# Fitting a helical minibinder to aspartate 1-decarboxylase

This site on aspartate 1-decarboxylase poses a problem of mixed chemistry. Aliphatic side chains on its strands lie among acidic and basic groups, several on a neighbouring helix and loops. A binder has to cover the nonpolar surface without leaving those charges short of water or a partner.

Target sequence: MFIEVLKSKIHRATVTEANLNYVGSITIDEELMKAAGIYENEKVQVVNINNGERFETYVIKGEKGSGTICLNGAAARLVQVGDKIIIMAYCLLTMEEYYNHKPRIVFVDDENKIVRLSDKEEHSECIC

Starting minibinder, 64 residues: GLSDEELFRRYYRELEGMTEDEEDRMFEALIREAMEGDEDDQRNFRLFLAALYAVRRAKRRRRQ

The two are predicted to dock like this:
Amino acid sequence: MFIEVLKSKIHRATVTEANLNYVGSITIDEELMKAAGIYENEKVQVVNINNGERFETYVIKGEKGSGTICLNGAAARLVQVGDKIIIMAYCLLTMEEYYNHKPRIVFVDDENKIVRLSDKEEHSECIC
Amino acid sequence: GLSDEELFRRYYRELEGMTEDEEDRMFEALIREAMEGDEDDQRNFRLFLAALYAVRRAKRRRRQ
């Protein structure tokens, strides 16, 4: 039996660009991708904390260390520069794999620099 | 063990001498340790990140 579970999350990243004139995608700083275990062309879910929008798109690799989070194409209409978003990737696991599975949670600052990694989120945990 | 300042300076010195490929391998290894390890491993990763960002700032300034 396979179940779909959270693989990784980039928590409260800041949108740095919104580009209507490119193909629908999200461009993510390569270092954030590595920290989250997210690959180029992988499907991700994006939640915009500022406006409540939820959508799915695929990932384009951004310049390493740039802090870039750019929504492209139609997705650019769902954000504004400065919005806080949550980027989530999912995986399909067997029940055997699930018992030892821990998600990878990437916390970033307002410049999208990595602050820390975690394998869990706790209710009311402060993000610093 | 090393203090935060001592560990930061150790990472800084190591990173100054690294190629981009070596840096990437160390980054990936420290991510794995932070995810599999304890609070000390997560502390090591945070100090490594601080040093990495500091080295990159210093290199950018020397080129300007």

All structures and binding outcomes here are computed predictions, not measurements.

The binder uses its second and third helices. Phe27, Ile31, Met35, Phe45 and Leu49 cover the surface around target Ile114 and Leu117, while helix 2 carboxylates pair with target Lys34 and Lys64. Residues belong to the binder unless marked as the target's. Each step edits the best design so far, the parent.

## Step 1: p.Ile31Val/p.Met35Leu/p.Leu49Ala

Compared with the parent, these edits produce looser predicted binding. In the parent, Ile31 and Met35 both meet target Leu117, and Leu49 rests on target Ile114. The variant cannot be placed reliably, so contacts do not explain the loss.

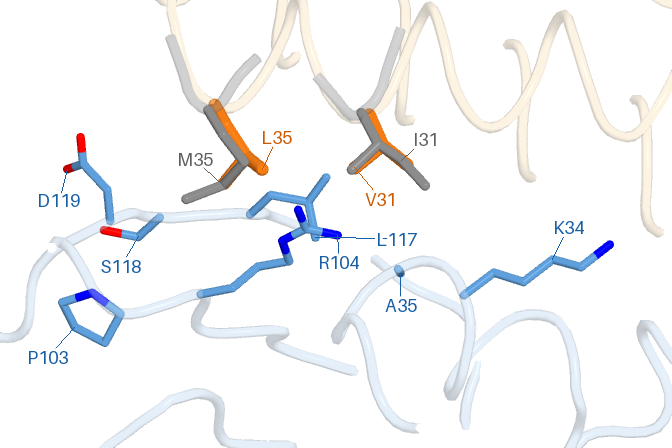
The p.Ile31Val/p.Met35Leu edits near target Ala35 and Leu117, with old side chains gray, new ones orange and target residues blue. Each close-up shows one of several predicted models, with close polar atoms joined by dashes; the text follows the consensus of the predictions, so the two can differ.

## Step 2: p.Gln42Leu/p.Arg46Leu

This variant is predicted to perform worse than the parent. Leu42 sits against target Leu117, which glutamine only grazes, while Leu46, like the arginine, merely brushes the strand. Salt bridges from Glu23 to target Lys64 and Asp24 to target Lys34 disappear, perhaps outweighing the added packing.

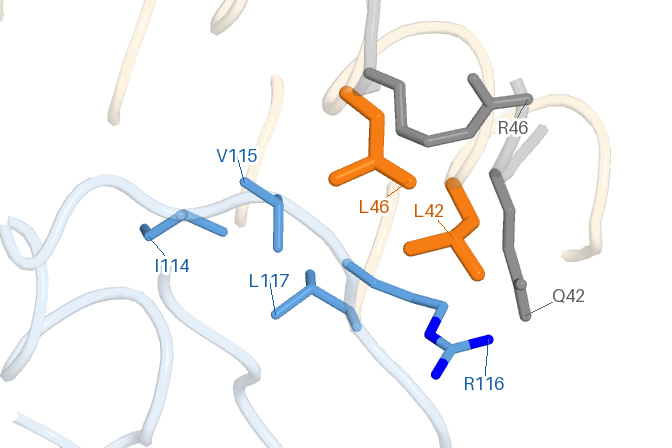
The p.Gln42Leu/p.Arg46Leu edits beside target Val115, Arg116 and Leu117.

## Step 3: p.Glu23Leu/p.Phe45Tyr/p.Leu52Val

The model estimates that these edits sharply diminish binding. Glu23's charge, paired with target Lys64, is removed; Phe45, against target Leu117, gains a hydroxyl; and the peripheral Leu52 shrinks. Burying a hydroxyl could be costly, but there is no dependable structure to check.

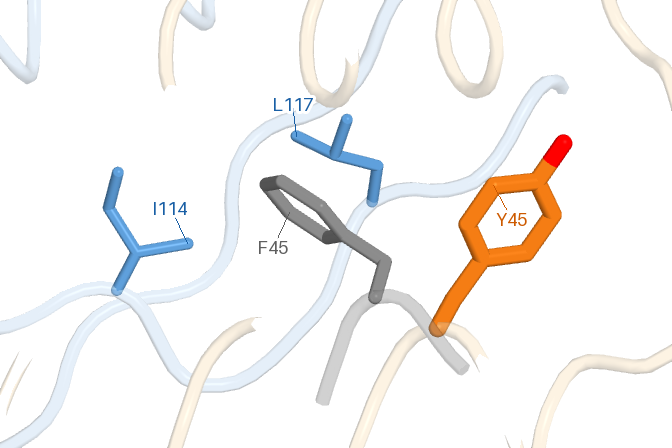
The p.Phe45Tyr edit, overlaid on the parent's pose, near target Ile114 and Leu117.

## Step 4: p.Asp24Asn/p.Phe27Tyr/p.Leu49Gly

Here the model expects binding to fall steeply. In the parent, Asp24 bridges target Lys34 and Lys64, and Phe27 and Leu49 share target Ile114. The new arrangement is uncertain, although asparagine cannot form salt bridges and glycine may loosen helix 3.

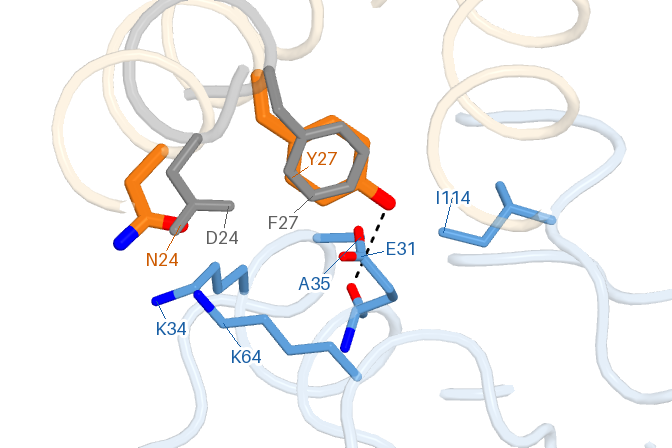
The p.Asp24Asn/p.Phe27Tyr edits near target Lys34, Lys64 and Ile114.

## Step 5: p.Arg46Ala/p.Arg56Gln

Predicted binding after these edits is far worse than the parent's. Arg46 only skims target Val115, whereas Arg56 pairs with target Glu31. Losing that pair with no replacement may matter, but the variant has no clear placement and neither edit is isolated.

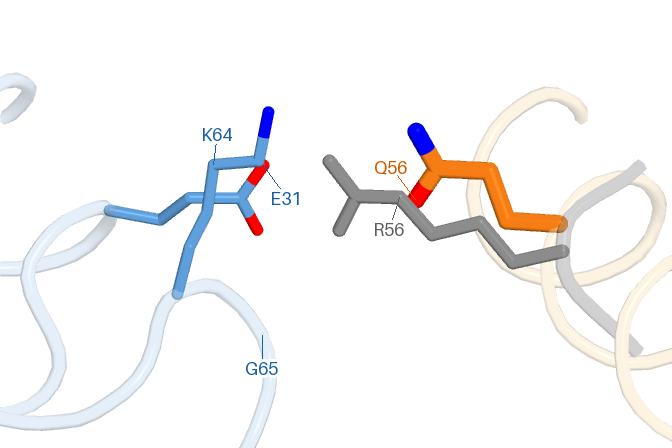
The p.Arg56Gln edit, overlaid on the parent's pose, near target Glu31 and Lys64.

## Step 6: p.Ile31Val/p.Arg56Glu/p.Lys59Ala

These edits produce looser modelled binding than the parent's. Valine trims a side chain touching target Ala35 and Leu117, and Lys59 has no steady contact to lose. Glu56 could repel target Glu31, though the uncertain geometry leaves that a guess.

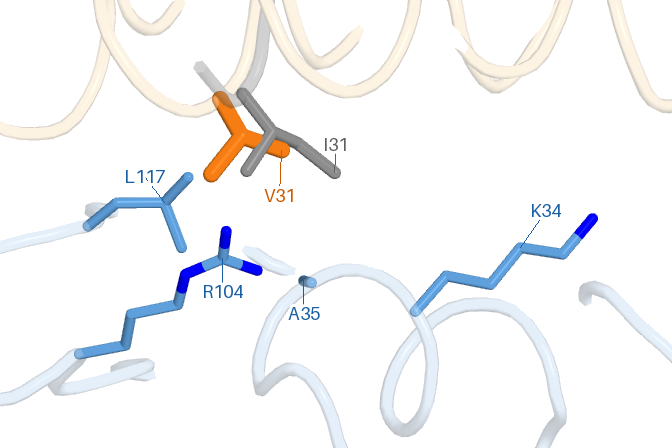
The p.Ile31Val edit near target Ala35 and Leu117.

## Step 7: p.Glu20Arg/p.Glu28Leu/p.Met35Asp

This variant is predicted to perform far worse than the parent. It removes acidic partners of target Lys64 and Lys34, and puts a carboxylate where methionine covers target Leu117 beside target Asp119. Each change looks chemically unfavourable, but no trustworthy complex emerges.

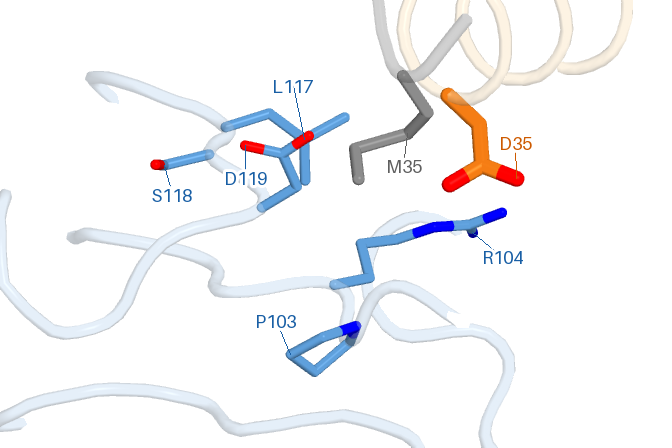
The p.Met35Asp edit near target Arg104, Leu117 and Asp119.

## Step 8: p.Ile31Val/p.Glu36Ser/p.Tyr53Arg

The model estimates that these edits boost binding, and the variant becomes the parent. Tyr53's hydrogen bond to the target Ile114 backbone gives way to an Arg53 salt bridge with target Glu31, despite nearby target Lys113. Val31 keeps isoleucine's partners, and Ser36 just reaches target Asp119. Elsewhere, Glu28 gains a bridge to target Arg104 as Glu23 loses target Lys64. Better charge pairing plausibly contributes, though the three edits share the credit.

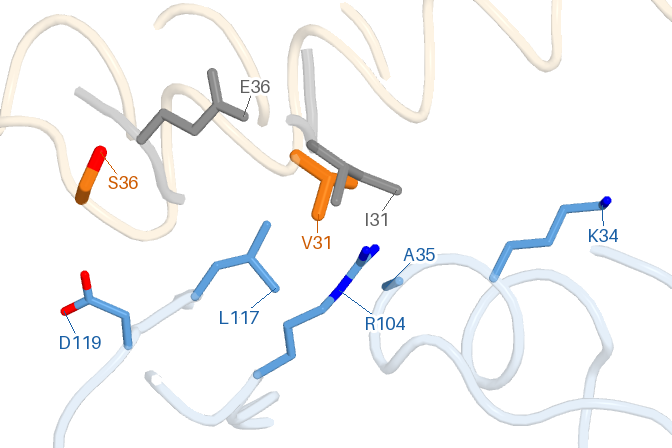
The p.Ile31Val/p.Glu36Ser edits near target Ala35, Leu117 and Asp119.

## Step 9: p.Met35Leu/p.Arg56Ile/p.Arg63Ala

The model expects binding to rise, so these edits are carried forward. Leu35 preserves methionine's packing and its backbone hydrogen bond to target Asp119; position 63 still has no steady contact. Ile56 lies against target Lys64, replacing a like-charge encounter. With Arg53 now serving target Glu31, Arg56 may have become dispensable. Arg46 also gains a hydrogen bond to the target Val115 backbone.

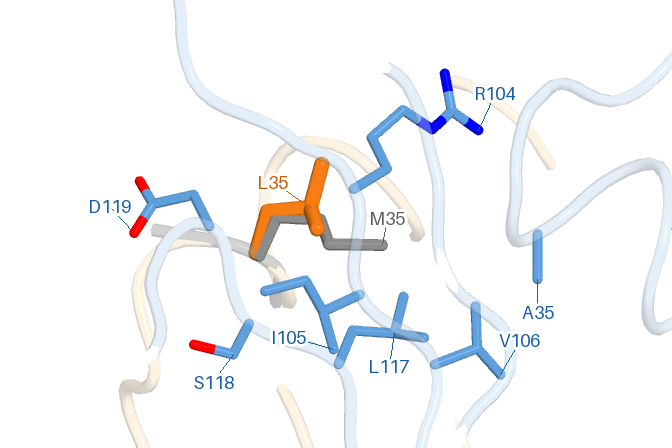
The p.Met35Leu edit near target Arg104, Leu117 and Ser118.

## Step 10: p.Glu28Tyr/p.Arg53Tyr

Compared with the new parent, this pair produces much looser predicted binding. Both tyrosines find surface to cover, Tyr28 on target Lys34 and Tyr53 on target Glu31, Gly65 and Lys113. However, the salt bridges to target Arg104 and Glu31 are gone, suggesting that aromatic packing is a poor substitute here.

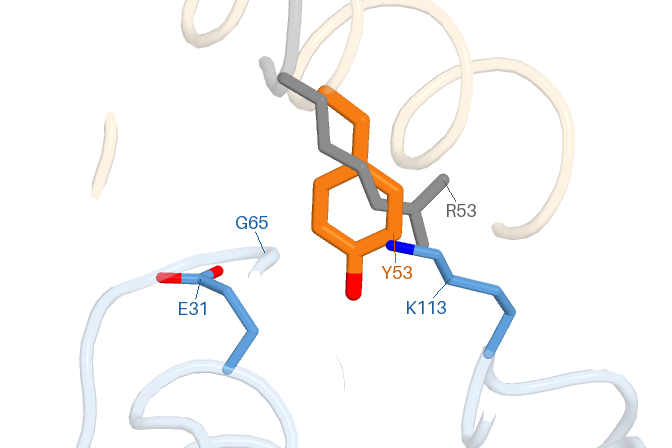
The p.Arg53Tyr edit near target Glu31, Gly65 and Lys113.

## Step 11: p.Phe27Lys/p.Val31Gln/p.Leu35Phe

This variant is expected to perform far worse than the parent. Phe27 spreads across target Glu31, Lys34 and Ala35, whereas Lys27 scarcely reaches the like-charged target Lys34. Gln31 and Phe35 maintain packing, but Glu23, Asp24 and Glu28 lose salt bridges, so helix 2 may be poorly seated.

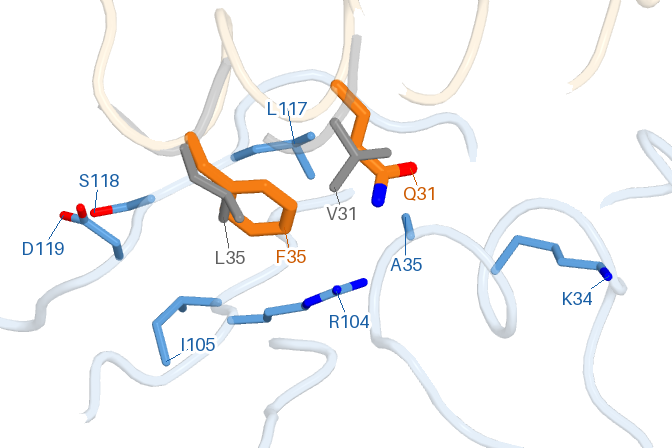
The p.Val31Gln/p.Leu35Phe edits near target Ala35, Arg104 and Leu117.

## Step 12: p.Val31Leu/p.Leu35Lys/p.Gly37Tyr

By the model's estimate, these edits greatly diminish binding. In the parent, Val31 and Leu35 cover target Leu117, while loop residue Gly37 makes no lasting contact. Lys35 might repel target Arg104 and tyrosine might strain the loop, but the placement is unresolved.

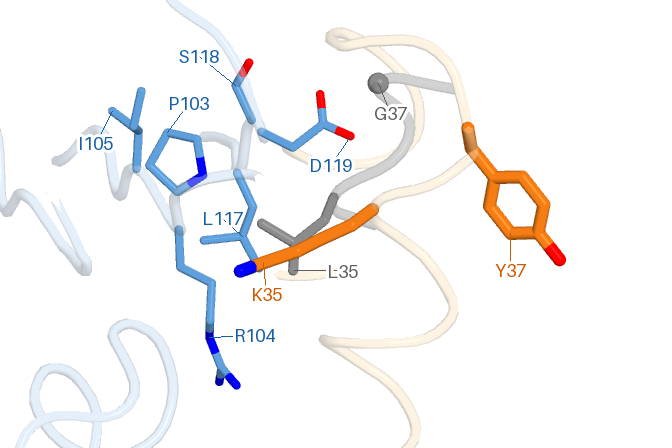
The p.Leu35Lys/p.Gly37Tyr edits, overlaid on the parent's pose, near target Arg104 and Asp119.

## Step 13: p.Leu30Met/p.Leu49Ala

Predicted binding is far better than the parent's, and this variant takes its place. Position 30 has no steady target contact either way, and Ala49 gives up leucine's packing on target Glu31 and Ile114. Yet Arg53 now lies against target Glu31, Val31 regains target Ala35, and Asp24 takes over target Lys64 from Glu23.

Less bulk may let the neighbours settle, or Met30 may adjust the binder's own packing. The same alanine is part of the loss in step 1, so any benefit probably depends on context.

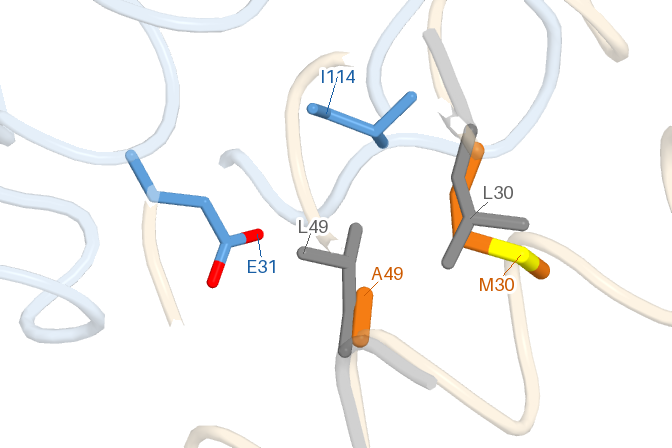
The p.Leu30Met/p.Leu49Ala edits, with target Glu31 and Ile114.

## Step 14: p.Gln42Met/p.Ala49Leu/p.Arg53Leu

The model expects binding to fall sharply. The parent's Gln42 hydrogen-bonds to the target Leu117 backbone and Arg53 pairs with target Glu31; nonpolar side chains can do neither. Bulk also returns at position 49. These are plausible costs, though no reliable structure shows them.

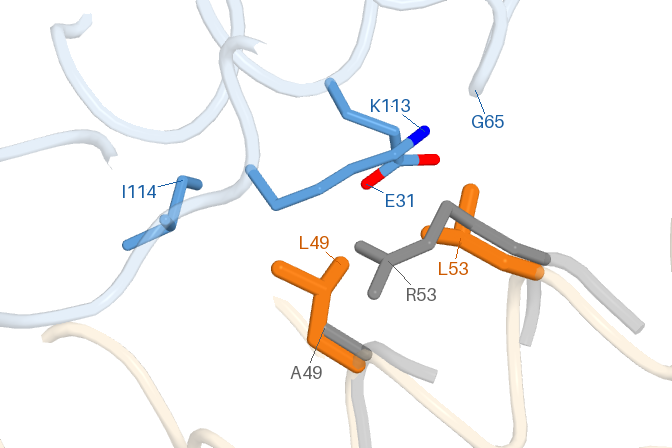
The p.Ala49Leu/p.Arg53Leu edits near target Glu31, Lys113 and Ile114.

## Step 15: p.Phe27Leu/p.Leu35Met/p.Arg53Tyr

Computed binding after these edits is much worse than the parent's. Of phenylalanine's partners, Leu27 keeps only target Lys34. Met35 loses target Leu117, and Tyr53 retains arginine's packing without its salt bridge. Glu39 and Arg46 also release target Arg116 and Val115, suggesting a disturbance that spreads to the strand.

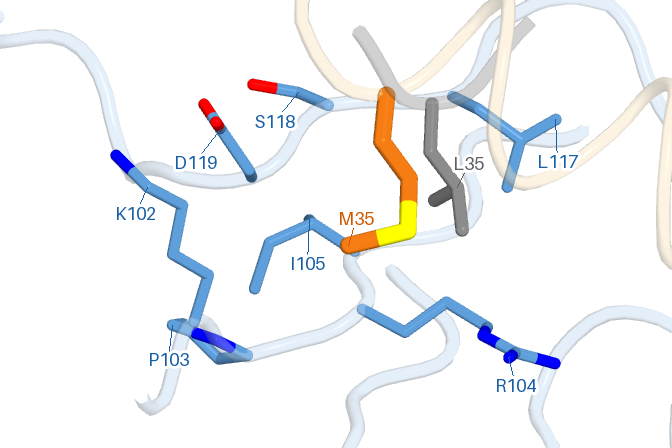
The p.Leu35Met edit near target Arg104, Leu117 and Asp119.

## Step 16: p.Ala34Val/p.Phe45Trp/p.Arg46Lys

These edits produce far looser predicted binding than the parent's. Ala34 and Phe45 both touch target Leu117, so enlarging them may crowd it, and lysine may not reproduce Arg46's bond to the target Val115 backbone. The variant's own contacts cannot be established.

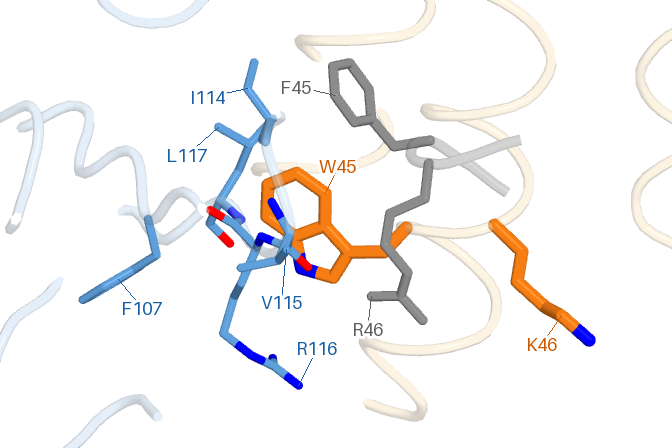
The p.Phe45Trp/p.Arg46Lys edits, overlaid on the parent's pose, near target Ile114, Val115 and Leu117.

## Step 17: p.Phe27Tyr/p.Arg32Gln/p.Ile56Glu

This variant is predicted to perform worse than the parent. Tyr27 keeps the ring's packing and adds a hydrogen bond to the target Glu31 backbone, while Gln32 removes a like charge near target Arg104. But Glu56 hardly meets target Lys64, and Asp24 loses its bridge to that lysine, which may outweigh those apparent gains.

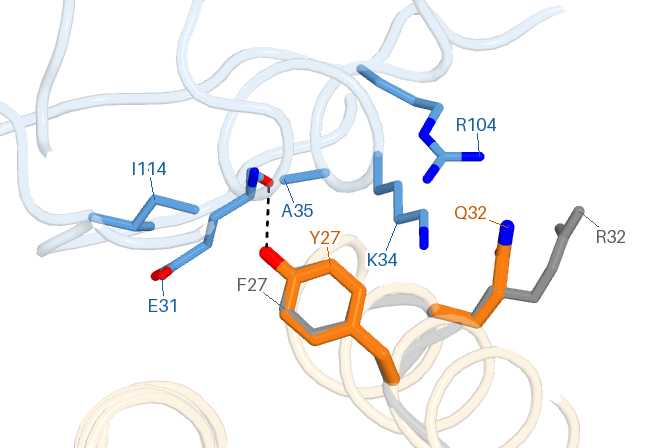
The p.Phe27Tyr/p.Arg32Gln edits near target Glu31, Lys34 and Arg104.

## What the target wants

The best design comes from step 13 and includes the edits of steps 8 and 9. Its predicted binding is far better than the starting design's, with a confidently modelled interface.

Final sequence: GLSDEELFRRYYRELEGMTEDEEDRMFEAMVREALSGDEDDQRNFRLFAAALRAVIRAKRRRAQ

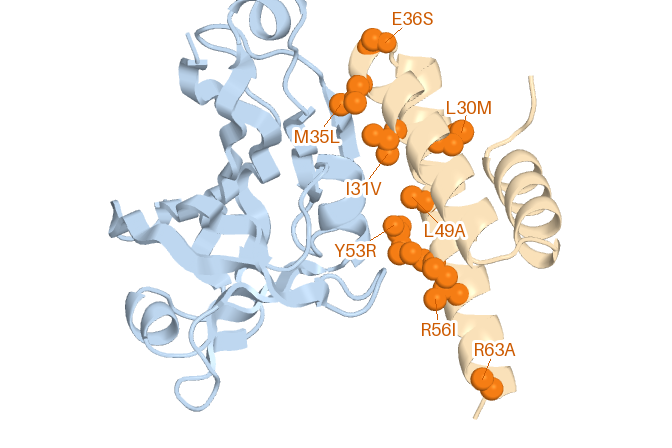
The final complex, with the target pale blue, the binder pale orange and side chains changed from the start as orange spheres.

The predictions favour a nonpolar centre of moderate bulk: Phe27 across the target helix, and Val31, Ala34, Leu35 and Phe45 around target Leu117. In this setting they also favour a small Ala49 together with Met30.

Around that centre, they favour matched charges: Asp24 with target Lys34 and Lys64, Glu28 with target Arg104, Glu39 with target Arg116, Arg53 with target Glu31, and Arg60 with target Glu63. Gln42 and Arg46 hydrogen-bond to the target strand's backbone, and nonpolar Ile56 rests against target Lys64.

Because the edits come in groups, the warnings are inferences. The predictions argue against charges at positions 27 and 35, extra bulk at 34 and 45, nonpolar replacements at 42 and 46, and leaving target Glu31 without a basic partner.